Mutating a helical minibinder against a DUF3791 protein

The target, a DUF3791 domain-containing protein from Bacteroidales, or possibly one domain of it: MKTEPDIKDKVAYIIAVISEFAAAHSLTPSQAYRYLDRFKGIDFVNRFYNVEHTFSFEDVIEDLTAYCHRKGGALI

The starting binder, 93 residues long: MALSAEELERKVEILALLIKHTIADFPSQPPEVVKETVKALLEAVEDFIAAFIELGDPGDEPQAQALIRQAHRLQDLYRHYERRVRREEAARR

The predicted pose of the binder on its target:
């Protein structure tokens, strides 16, 4: 491992983001996970962790929603 | 880490989904990557088990039992991929 982010901390963050995404869009945890997985949202959080984890969850969810939409998703 | 029971239950469901789909991808990934991924998932499972203990009754709750089963499964996977990494390193000639 070259960088300093603990993989455990990243896993915990991904879980928290998915939980907040579900709440923000009134989805069940299963619905939110499937949507984010399908439209590369989990990829986004994983790849941009170093920047995104410094933002509020509100900002992260906005970024994540826009990203998934660019990948073909259609949540309102 | 002080979680409400509702928050803990939601996050454990998400963790179970994450584990299931991550394990499905393991055959397509390098053994070293799989080993590190399993370690991170196991540590997350152990943290949620500890959170149930902090709430004061890990008992026979279905989610707590599921976490314990996942921890055993992940421990077995870690040992499997650790051995595989060692074999592949030893097999270079």
């Amino acid at each position: 491992m070259k960088t300093e982010p603990d993989i455990k901390d990243k896993v915990a963050y991904i879980i928290a983001v998915i939980s907040e995404f579900a709440a923000a869009h009134s989805l069940t945890p299963s619905q939110a996970y499937r949507y984010l997985d399908r439209f590369k949202g989990i990829d986004f959080v994983n790849r941009f962790y170093n920047v995104e984890h410094t933002f509020s969850f509100e900002d992260v969810i906005e970024d994540l929603t826009a990203y998934c939409h660019r990948k073909g998703g259609a949540l309102i | 880490m002080a979680l409400s029971a509702e928050e803990l239950e939601r996050k454990v469901e998400i963790l179970a989904l994450l584990i299931k789909h991550t394990i499905a991808d393991f055959p397509s990934q390098p053994p070293e990557v799989v080993k590190e991924t399993v370690k991170a998932l196991l540590e997350a499972v152990e943290d949620f088990i500890a959170a149930f203990i902090e709430l004061g009754d890990p008992g026979d709750e279905p989610q707590a039992q599921a976490l314990i089963r996942q921890a055993h499964r992940l421990q077995d996977l870690y040992r499997h991929y650790e051995r595989r990494v060692r074999r592949e390193e030893a097999a270079r000639r």

The site is a helical surface of the target. It offers nonpolar residues such as Ile7, Val11, Ile15, Ile18 and Pro29, the hydroxyls of Ser19, Ser30 and Tyr33, and charges including Lys8, Glu20 and Asp37. The binder meets it with helices 1 and 2.

All structures here are computed, and each mutation's effect is inferred from the modelled interface, never measured. Each design is built from the incumbent, the best so far, and compared with it.

Problem. What happens when the binder's Arg10, in helix 1, becomes Trp?

Solution. Predicted binding is reduced. Arg10 hydrogen-bonds to the target's Ser19 and rests against Pro29. A rigid indole may be unable to reproduce the reach and bonding geometry of arginine, though the mutant cannot be placed reliably enough to check.

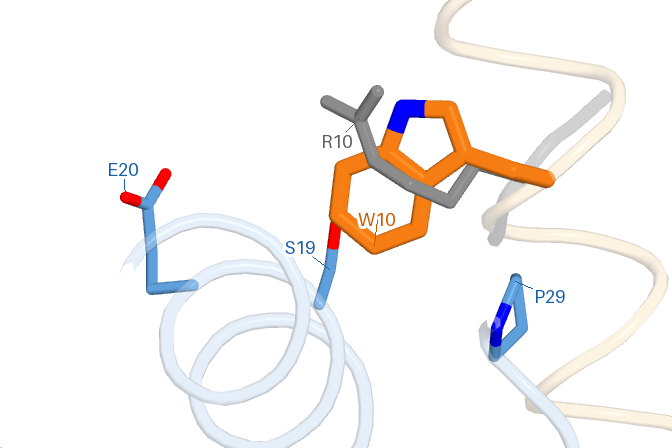
Arg10 to Trp, overlaid on the earlier pose near target Ser19, Glu20 and Pro29, with the old side chain gray, the new one orange and target residues blue. The close-ups each come from a single predicted structure, whose polar contacts are dashed; the discussion ignores those that don't recur across predictions.

Problem. How does the binder fare with Arg10 to Met and Lys11 to Gly in helix 1, plus Glu43 to Asp and Asp47 to Arg in helix 2?

Solution. The set is expected to hurt, and its placement is uncertain. Met lacks Arg10's hydrogen-bond donors, and Gly has nothing to replace Lys11 against the target's Ile15 and Ala16. Glu43, which leans on the target's Lys8, is shortened, while Asp47's salt bridge to that lysine gives way to a like charge. Any of these could contribute.

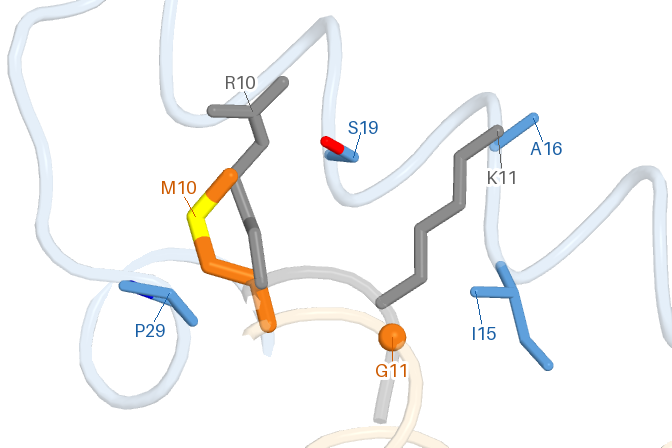
Arg10 to Met and Lys11 to Gly, overlaid on the earlier pose beside target Ile15, Ala16, Ser19 and Pro29.

Problem. What of Arg10 to Leu, Lys11 to Trp and Leu18 to Ile in helix 1, with Asp47 to Trp in helix 2?

Solution. Predicted binding falls, with no dependable arrangement to inspect. The added hydrophobic surface comes at the price of the groups that bond to the target's Ser19 and Lys8. The branching of binder residue 18, next to the target's Tyr33, also changes.

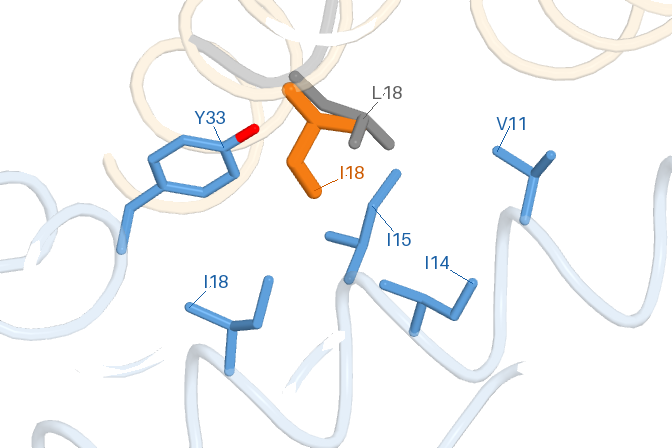
Leu18 to Ile, overlaid on the earlier pose among target Val11, Ile14, Ile15, Ile18 and Tyr33.

Problem. And the binder's Arg10 to Gln, alone?

Solution. This is expected to hurt, and the docking is unsure. Gln can hydrogen-bond, but it is shorter and uncharged. Since Trp, Met and Leu also appear in losing designs, the spot beside the target's Ser19 seems to ask for more than polarity or bulk, perhaps arginine's long reach.

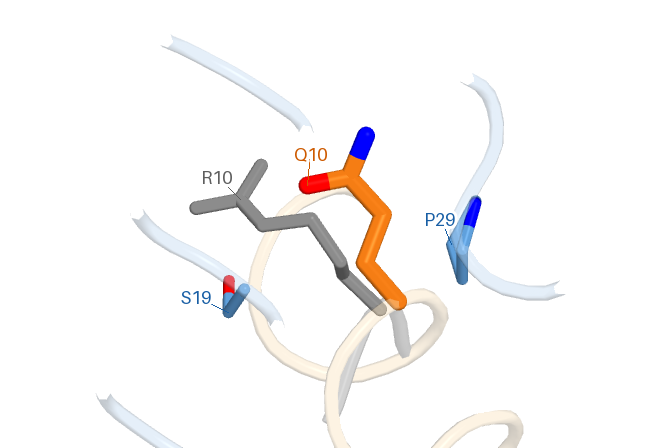
Arg10 to Gln beside target Ser19 and Pro29.

Problem. What does Glu13 to Tyr, in the binder's helix 1, do?

Solution. Predicted binding is reduced. Glu13 lies against the target's Pro29. Aromatic rings often stack well on proline, but no trustworthy complex emerges here, and the old contact does not explain the loss.

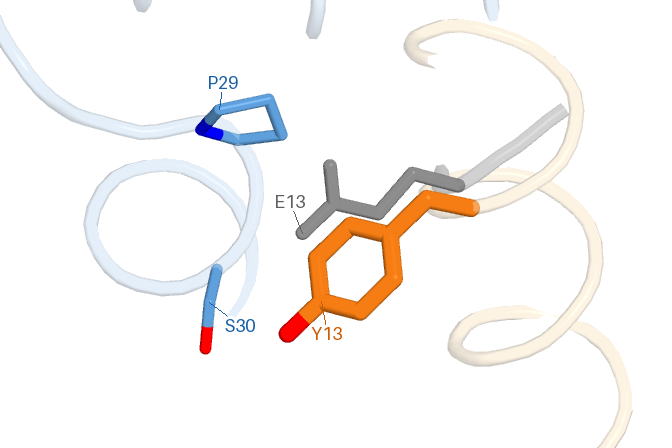
Glu13 to Tyr, overlaid on the earlier pose near target Pro29 and Ser30.

Problem. How does helix 1 take Glu13 to Arg, Leu15 to Tyr, Leu17 to Lys and Leu18 to Tyr?

Solution. The combination is expected to hurt, and the binder's position becomes doubtful. In the incumbent, Glu13 meets the target's Pro29, Leu15 its Ile15, Leu17 its Ser30 and Tyr33, and Leu18 its Tyr33. Larger rings and new positive charges may crowd this closely fitted face.

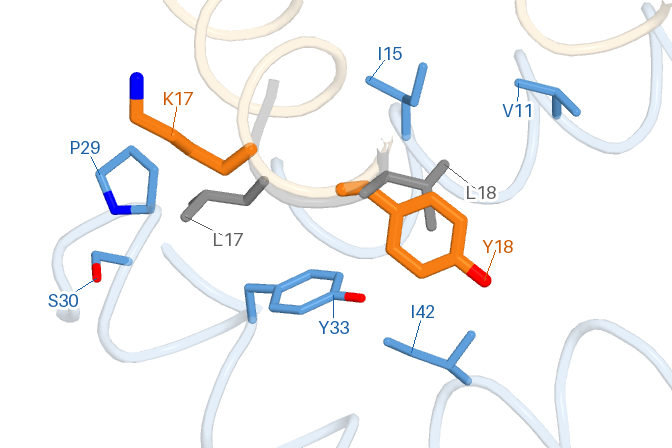
Leu17 to Lys and Leu18 to Tyr, overlaid on the earlier pose near target Ile15, Pro29, Ser30 and Tyr33.

Problem. What follows from Leu17 to Asp in helix 1, Val45 to Ala and Asp47 to Tyr in helix 2, and Gln75 to Arg in helix 3?

Solution. Predicted binding drops, without a settled complex. Asp17 would put a charge where leucine covers the target's Ser30 and Tyr33, and Tyr47 cannot form a salt bridge with its Lys8. The binder's Val45 and Gln75 have no lasting target contact, but could matter through the fold.

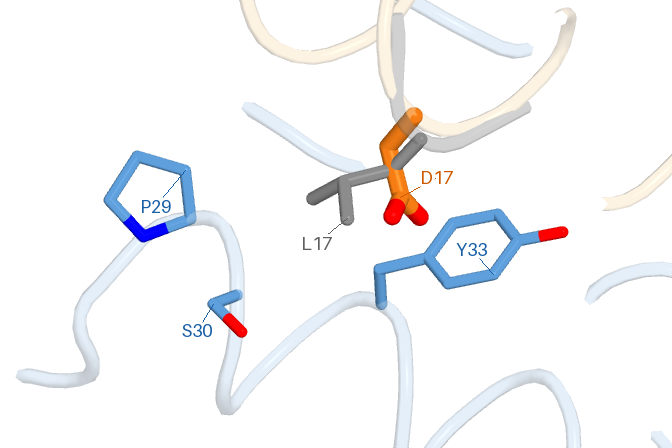
Leu17 to Asp, overlaid on the earlier pose by target Pro29, Ser30 and Tyr33.

Problem. Suppose the binder takes Lys11 to Tyr, Glu13 to Tyr and His21 to Val in helix 1, and Asp47 to Ile in helix 2. What then?

Solution. Predicted binding is reduced, and the new contacts are unreliable. Tyr13 already loses alone. This design also reshapes the side chains facing the target's Ile15, Ala16 and Tyr33 and gives up the salt bridge to its Lys8, so the blame cannot be divided.

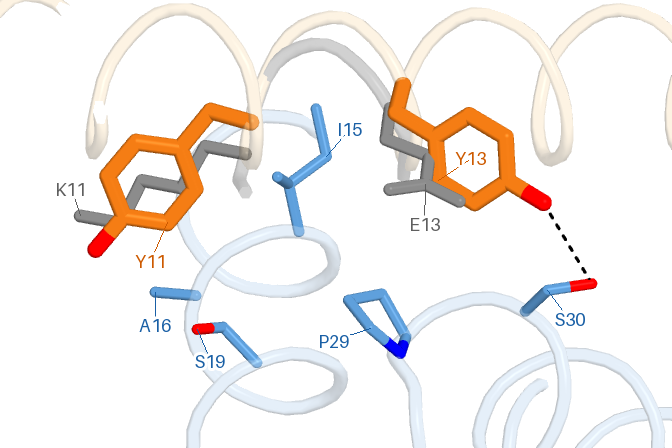
Lys11 to Tyr and Glu13 to Tyr near target Ile15, Ala16, Ser19 and Pro29.

Problem. What comes of Leu17 to Met and Leu18 to Val in helix 1, with Glu36 to Ser and Glu43 to Ile in helix 2?

Solution. They are expected to hurt, and the pose is ill defined. Both leucines touch the target's Tyr33, and their replacements, though nonpolar, differ in shape. The binder also loses acids near the target's Ile7 and Lys8, which may alter the local charge balance.

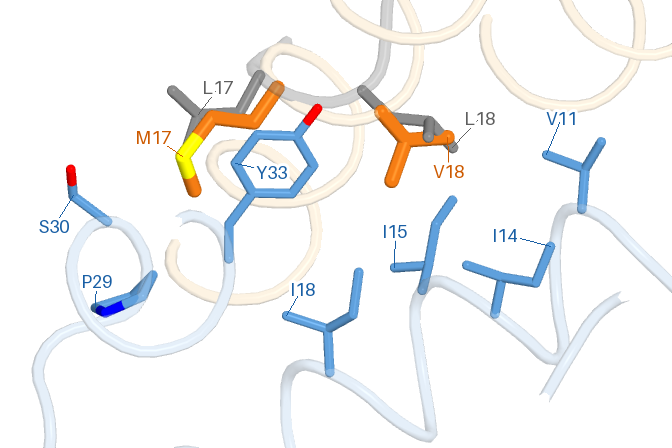
Leu17 to Met and Leu18 to Val near target Ile15, Ile18, Ser30 and Tyr33.

Problem. How do Glu13 to Leu and Ile14 to Leu in helix 1 fare alongside Phe48 to Asn in helix 2?

Solution. Predicted binding declines, with the binder's placement unresolved. Ile14 nestles among the target's Ile15, Ile18, Ser19 and Pro29, where even an isomer could fit differently. The design also changes Glu13, beside that proline, and removes a ring that grazes the target's Ile15.

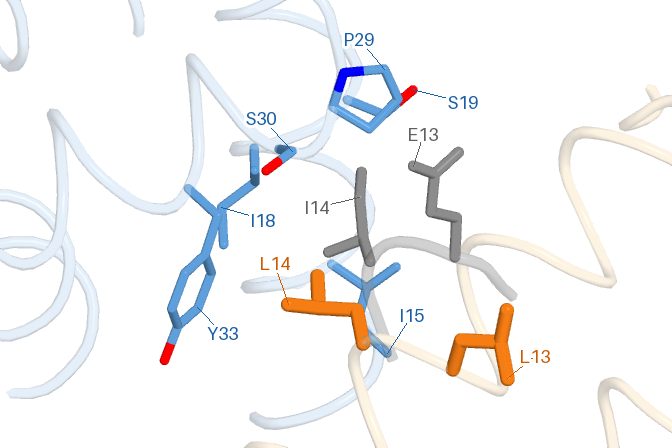
Ile14 to Leu and Glu13 to Leu, overlaid on the earlier pose by target Ile15, Ile18, Ser19 and Pro29.

Problem. What does Thr37 to Leu do in the binder's helix 2?

Solution. Predicted binding is improved, and this design becomes the incumbent. Thr37 has no regular partner on the target, whereas Leu37 just reaches its Ile7. The binder's Glu43 also no longer sits close to the target's like-charged Asp6. These small shifts may contribute, as may leucine's greater liking for helices.

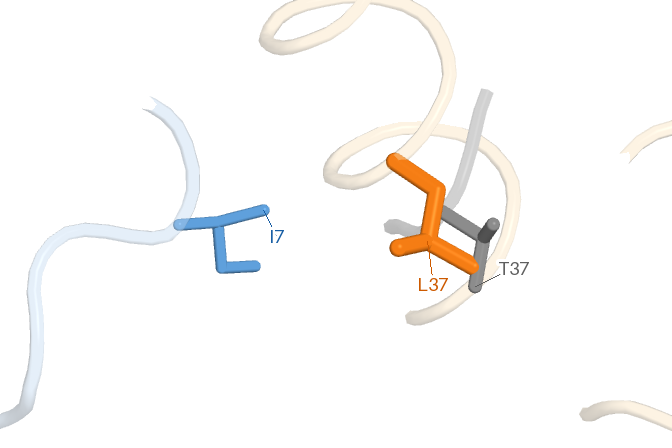
Thr37 to Leu near target Ile7.

Problem. What about Ile14 to Val, in the binder's helix 1?

Solution. It is expected to help and is carried forward. Val14 keeps the target's Ile15, Ile18 and Ser19 but lets go of Pro29, and the binder's Lys11 loses a contact with Ser19. Lost contacts do not explain a gain. Possibly a smaller side chain, still branched at the beta carbon, seats more easily.

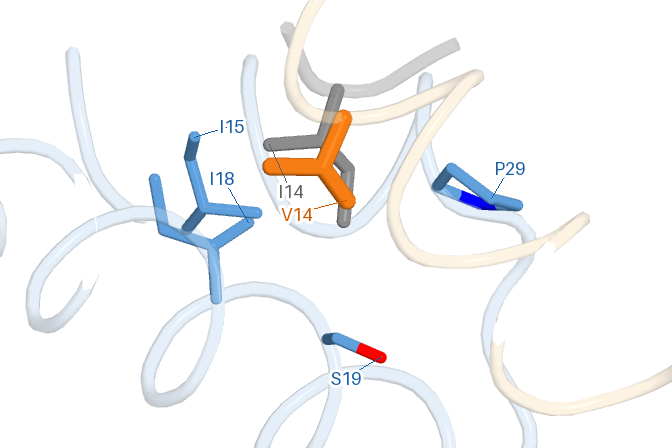
Ile14 to Val among target Ile15, Ile18, Ser19 and Pro29.

Problem. What results from Lys11 to Leu, Glu13 to Asp and Leu15 to Phe in helix 1, plus Ala44 to Pro in helix 2?

Solution. Predicted binding is sharply reduced, and no credible pose remains. The helix 1 mutations alter residues lying against the target's Ile15, Ala16 and Pro29. Proline, which lacks a backbone NH, could kink helix 2 where it brushes the target's Val11. It is a natural suspect, but is not tested alone.

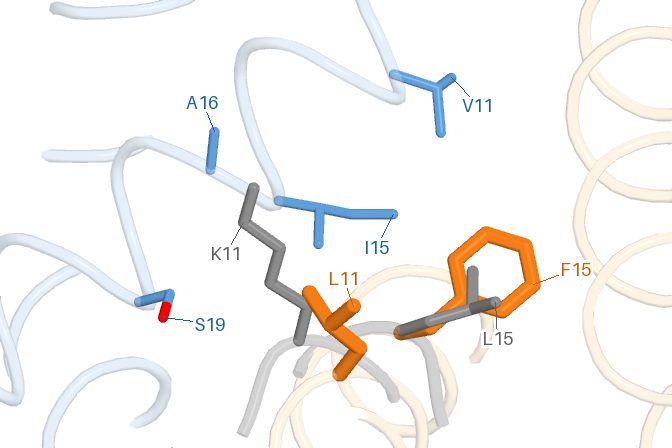
Lys11 to Leu and Leu15 to Phe near target Val11, Ile15, Ala16 and Ser19.

Problem. What is the effect of Lys11 to Arg in helix 1, with Phe48 to Tyr and Glu54 to Ala in helix 2?

Solution. Predicted binding is improved, and all three enter the incumbent. Like their predecessors, Arg11 lies along the target's Ile15 and Ala16, Tyr48 rests on its Ile15, and Ala54 makes no steady contact. The binder's Leu37 settles against the target's Ile7, although binder Glu7 nears the like charge of target Glu20. Conservative swaps may refine the fit, but the contacts single out no cause.

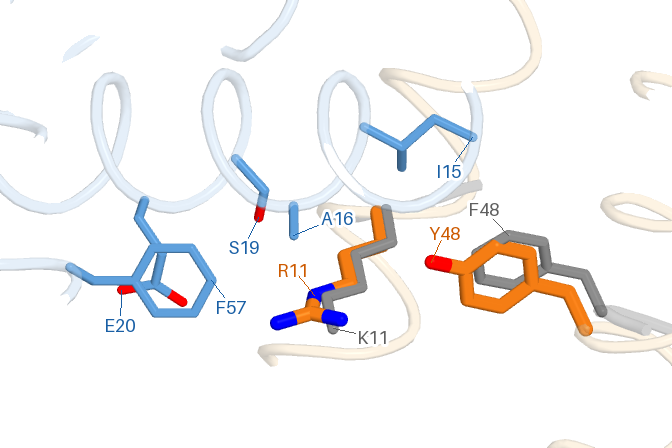
Lys11 to Arg and Phe48 to Tyr near target Ile15, Ala16, Ser19 and Glu20.

Problem. What do His21 to Ser in helix 1, Leu55 to Ala in helix 2 and Gln70 to Glu in helix 3 bring?

Solution. Together they are expected to hurt, so the incumbent stays. Ser21 keeps His21's contact with the target's Tyr33 and adds a hydrogen bond to it. The binder's Glu36 and Ala40 also gain contact with the target's Ile7 and Val11, respectively. None of that explains a loss. Positions 55 and 70 stay off the interface, but trimming Leu55 might loosen the binder's fold.

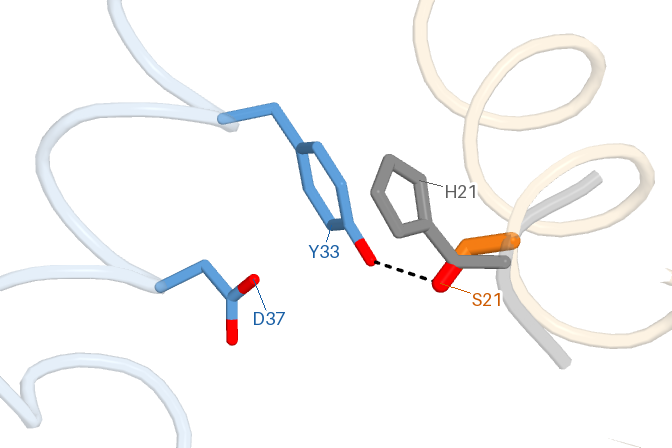
His21 to Ser beside target Tyr33 and Asp37.

Problem. How does the binder respond to Leu17 to Asn, His21 to Gly and Asp25 to Arg in helix 1, with Ala44 to Asn in helix 2?

Solution. Predicted binding is improved, and all four are kept. Asn17 gives up leucine's contact with the target's Pro29 but stays against Ser30 and Tyr33, now hydrogen-bonding to Ser30. Gly21 only skims that tyrosine. Arg25 forms a salt bridge with the target's Asp37, where Asp25 had no partner.

Ala44 only grazed the target's Val11 and Ile15, whereas Asn44 fits against these and Ala12 and hydrogen-bonds to the backbone of Lys8. The binder's Val14 regains the target's Pro29, while Leu37 leaves its Ile7. Well-matched polar partners plausibly drive the gain, though no mutation can claim it alone.

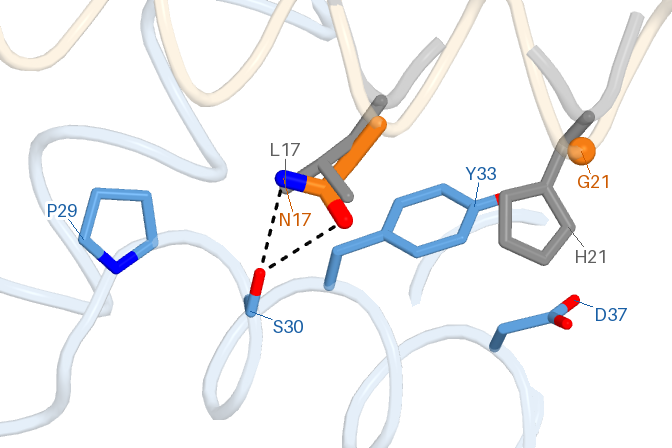
Leu17 to Asn and His21 to Gly near target Pro29, Ser30, Tyr33 and Asp37.

Problem. What happens with Arg11 to Leu and Asn17 to Leu in helix 1, and Asn44 to Gly and Tyr48 to Arg in helix 2?

Solution. Predicted binding falls steeply, and the complex cannot be modelled with confidence. Leu17 and Gly44 cannot make the asparagines' hydrogen bonds to the target's Ser30 and Lys8 backbone. Around the target's Ile15, position 11 is shortened and a charge replaces the ring at 48. Leu17 served in earlier incumbents, so it is unlikely to be the whole explanation.

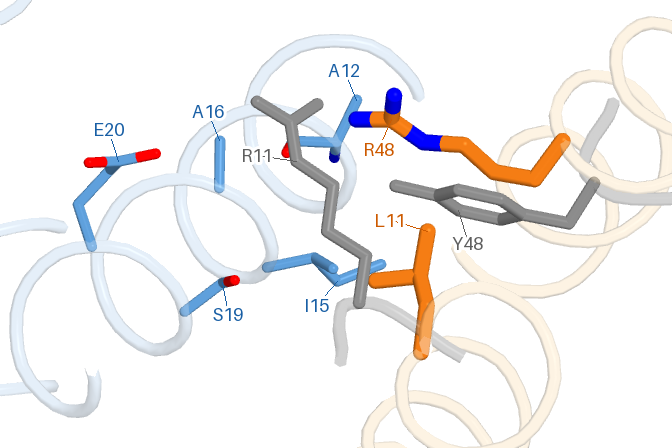
Arg11 to Leu and Tyr48 to Arg, overlaid on the earlier pose near target Ala12, Ile15, Ala16 and Glu20.

Problem. What does Asp76 to Glu do in the binder's helix 3?

Solution. Predicted binding is essentially unchanged, and the incumbent stands. Neither residue has a steady contact with the target, and the charge is preserved.

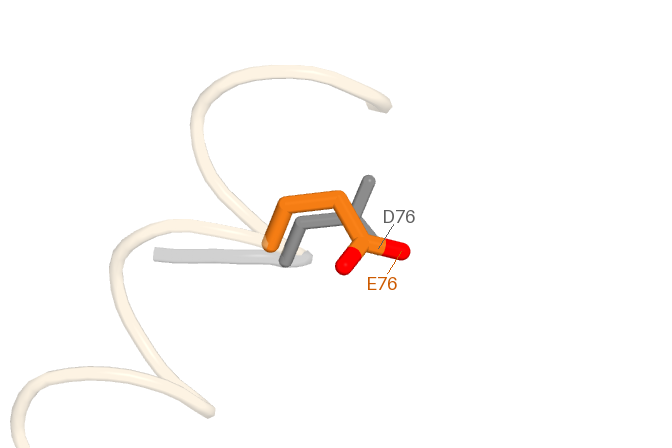
Asp76 to Glu, with no target residue close enough to draw.

Problem. And Glu36 to Ala, in the binder's helix 2?

Solution. This is expected to hurt badly, and the placement turns uncertain. Glu36 only brushes the target's Ile7, too little to explain so large a loss. Its charge or a role within the binder may matter, which would also fit the earlier losing design containing Ser36.

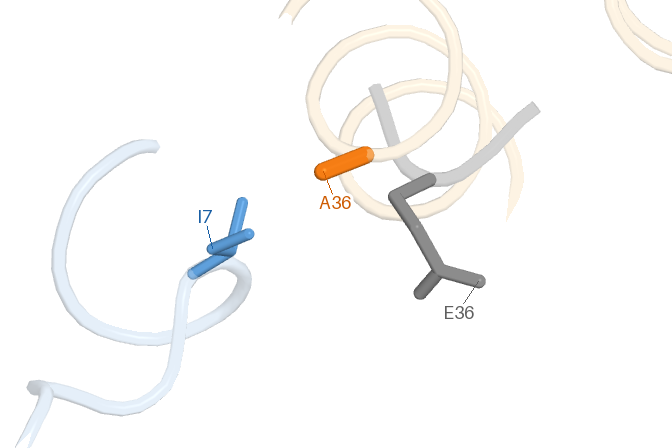
Glu36 to Ala near target Ile7.

The best design is the incumbent formed when Asn17, Gly21, Arg25 and Asn44 join Leu37, Val14, Arg11, Tyr48 and Ala54. Its predicted binding is far better than the starting binder's, and its interface is modelled with confidence.

Its sequence: MALSAEELERRVEVLANLIKGTIARFPSQPPEVVKELVKALLENVEDYIAAFIALGDPGDEPQAQALIRQAHRLQDLYRHYERRVRREEAARR

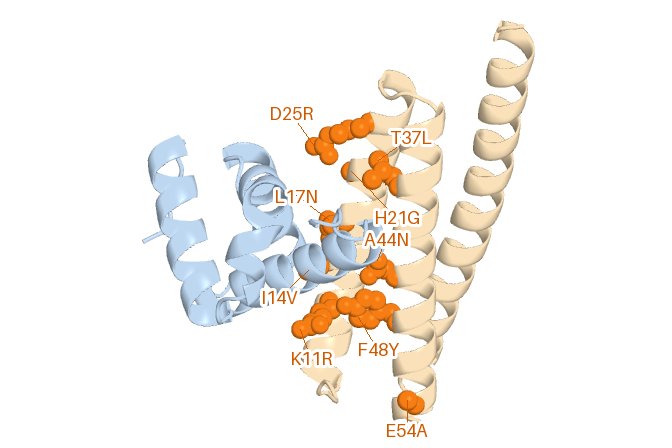
The final complex, with the target pale blue, the binder pale orange and side chains that differ from the start as orange spheres.

What does this target want? The predictions favor a close-fitting cover over its Ile15: small, branched Val at binder position 14, Leu at 15 and 18, the long chain of Arg at 11 and an aromatic ring at 48. Leu at 37 is favored too, although its contact with the target's Ile7 does not persist.

Around that center they favor polar side chains with specific partners on the target: Arg10 for Ser19, Asn17 for Ser30, Arg25 for Asp37, Asn44 for the Lys8 backbone and Asp47 for the Lys8 charge. Of these, only position 10 is tested alone.

The predictions argue against replacing the binder's Arg10, putting Tyr at 13 or trimming Glu36 to Ala. Less certainly, since the mutations come in groups, they discourage proline within helix 2, giving up the acid at 47 and loading helix 1 with more large rings.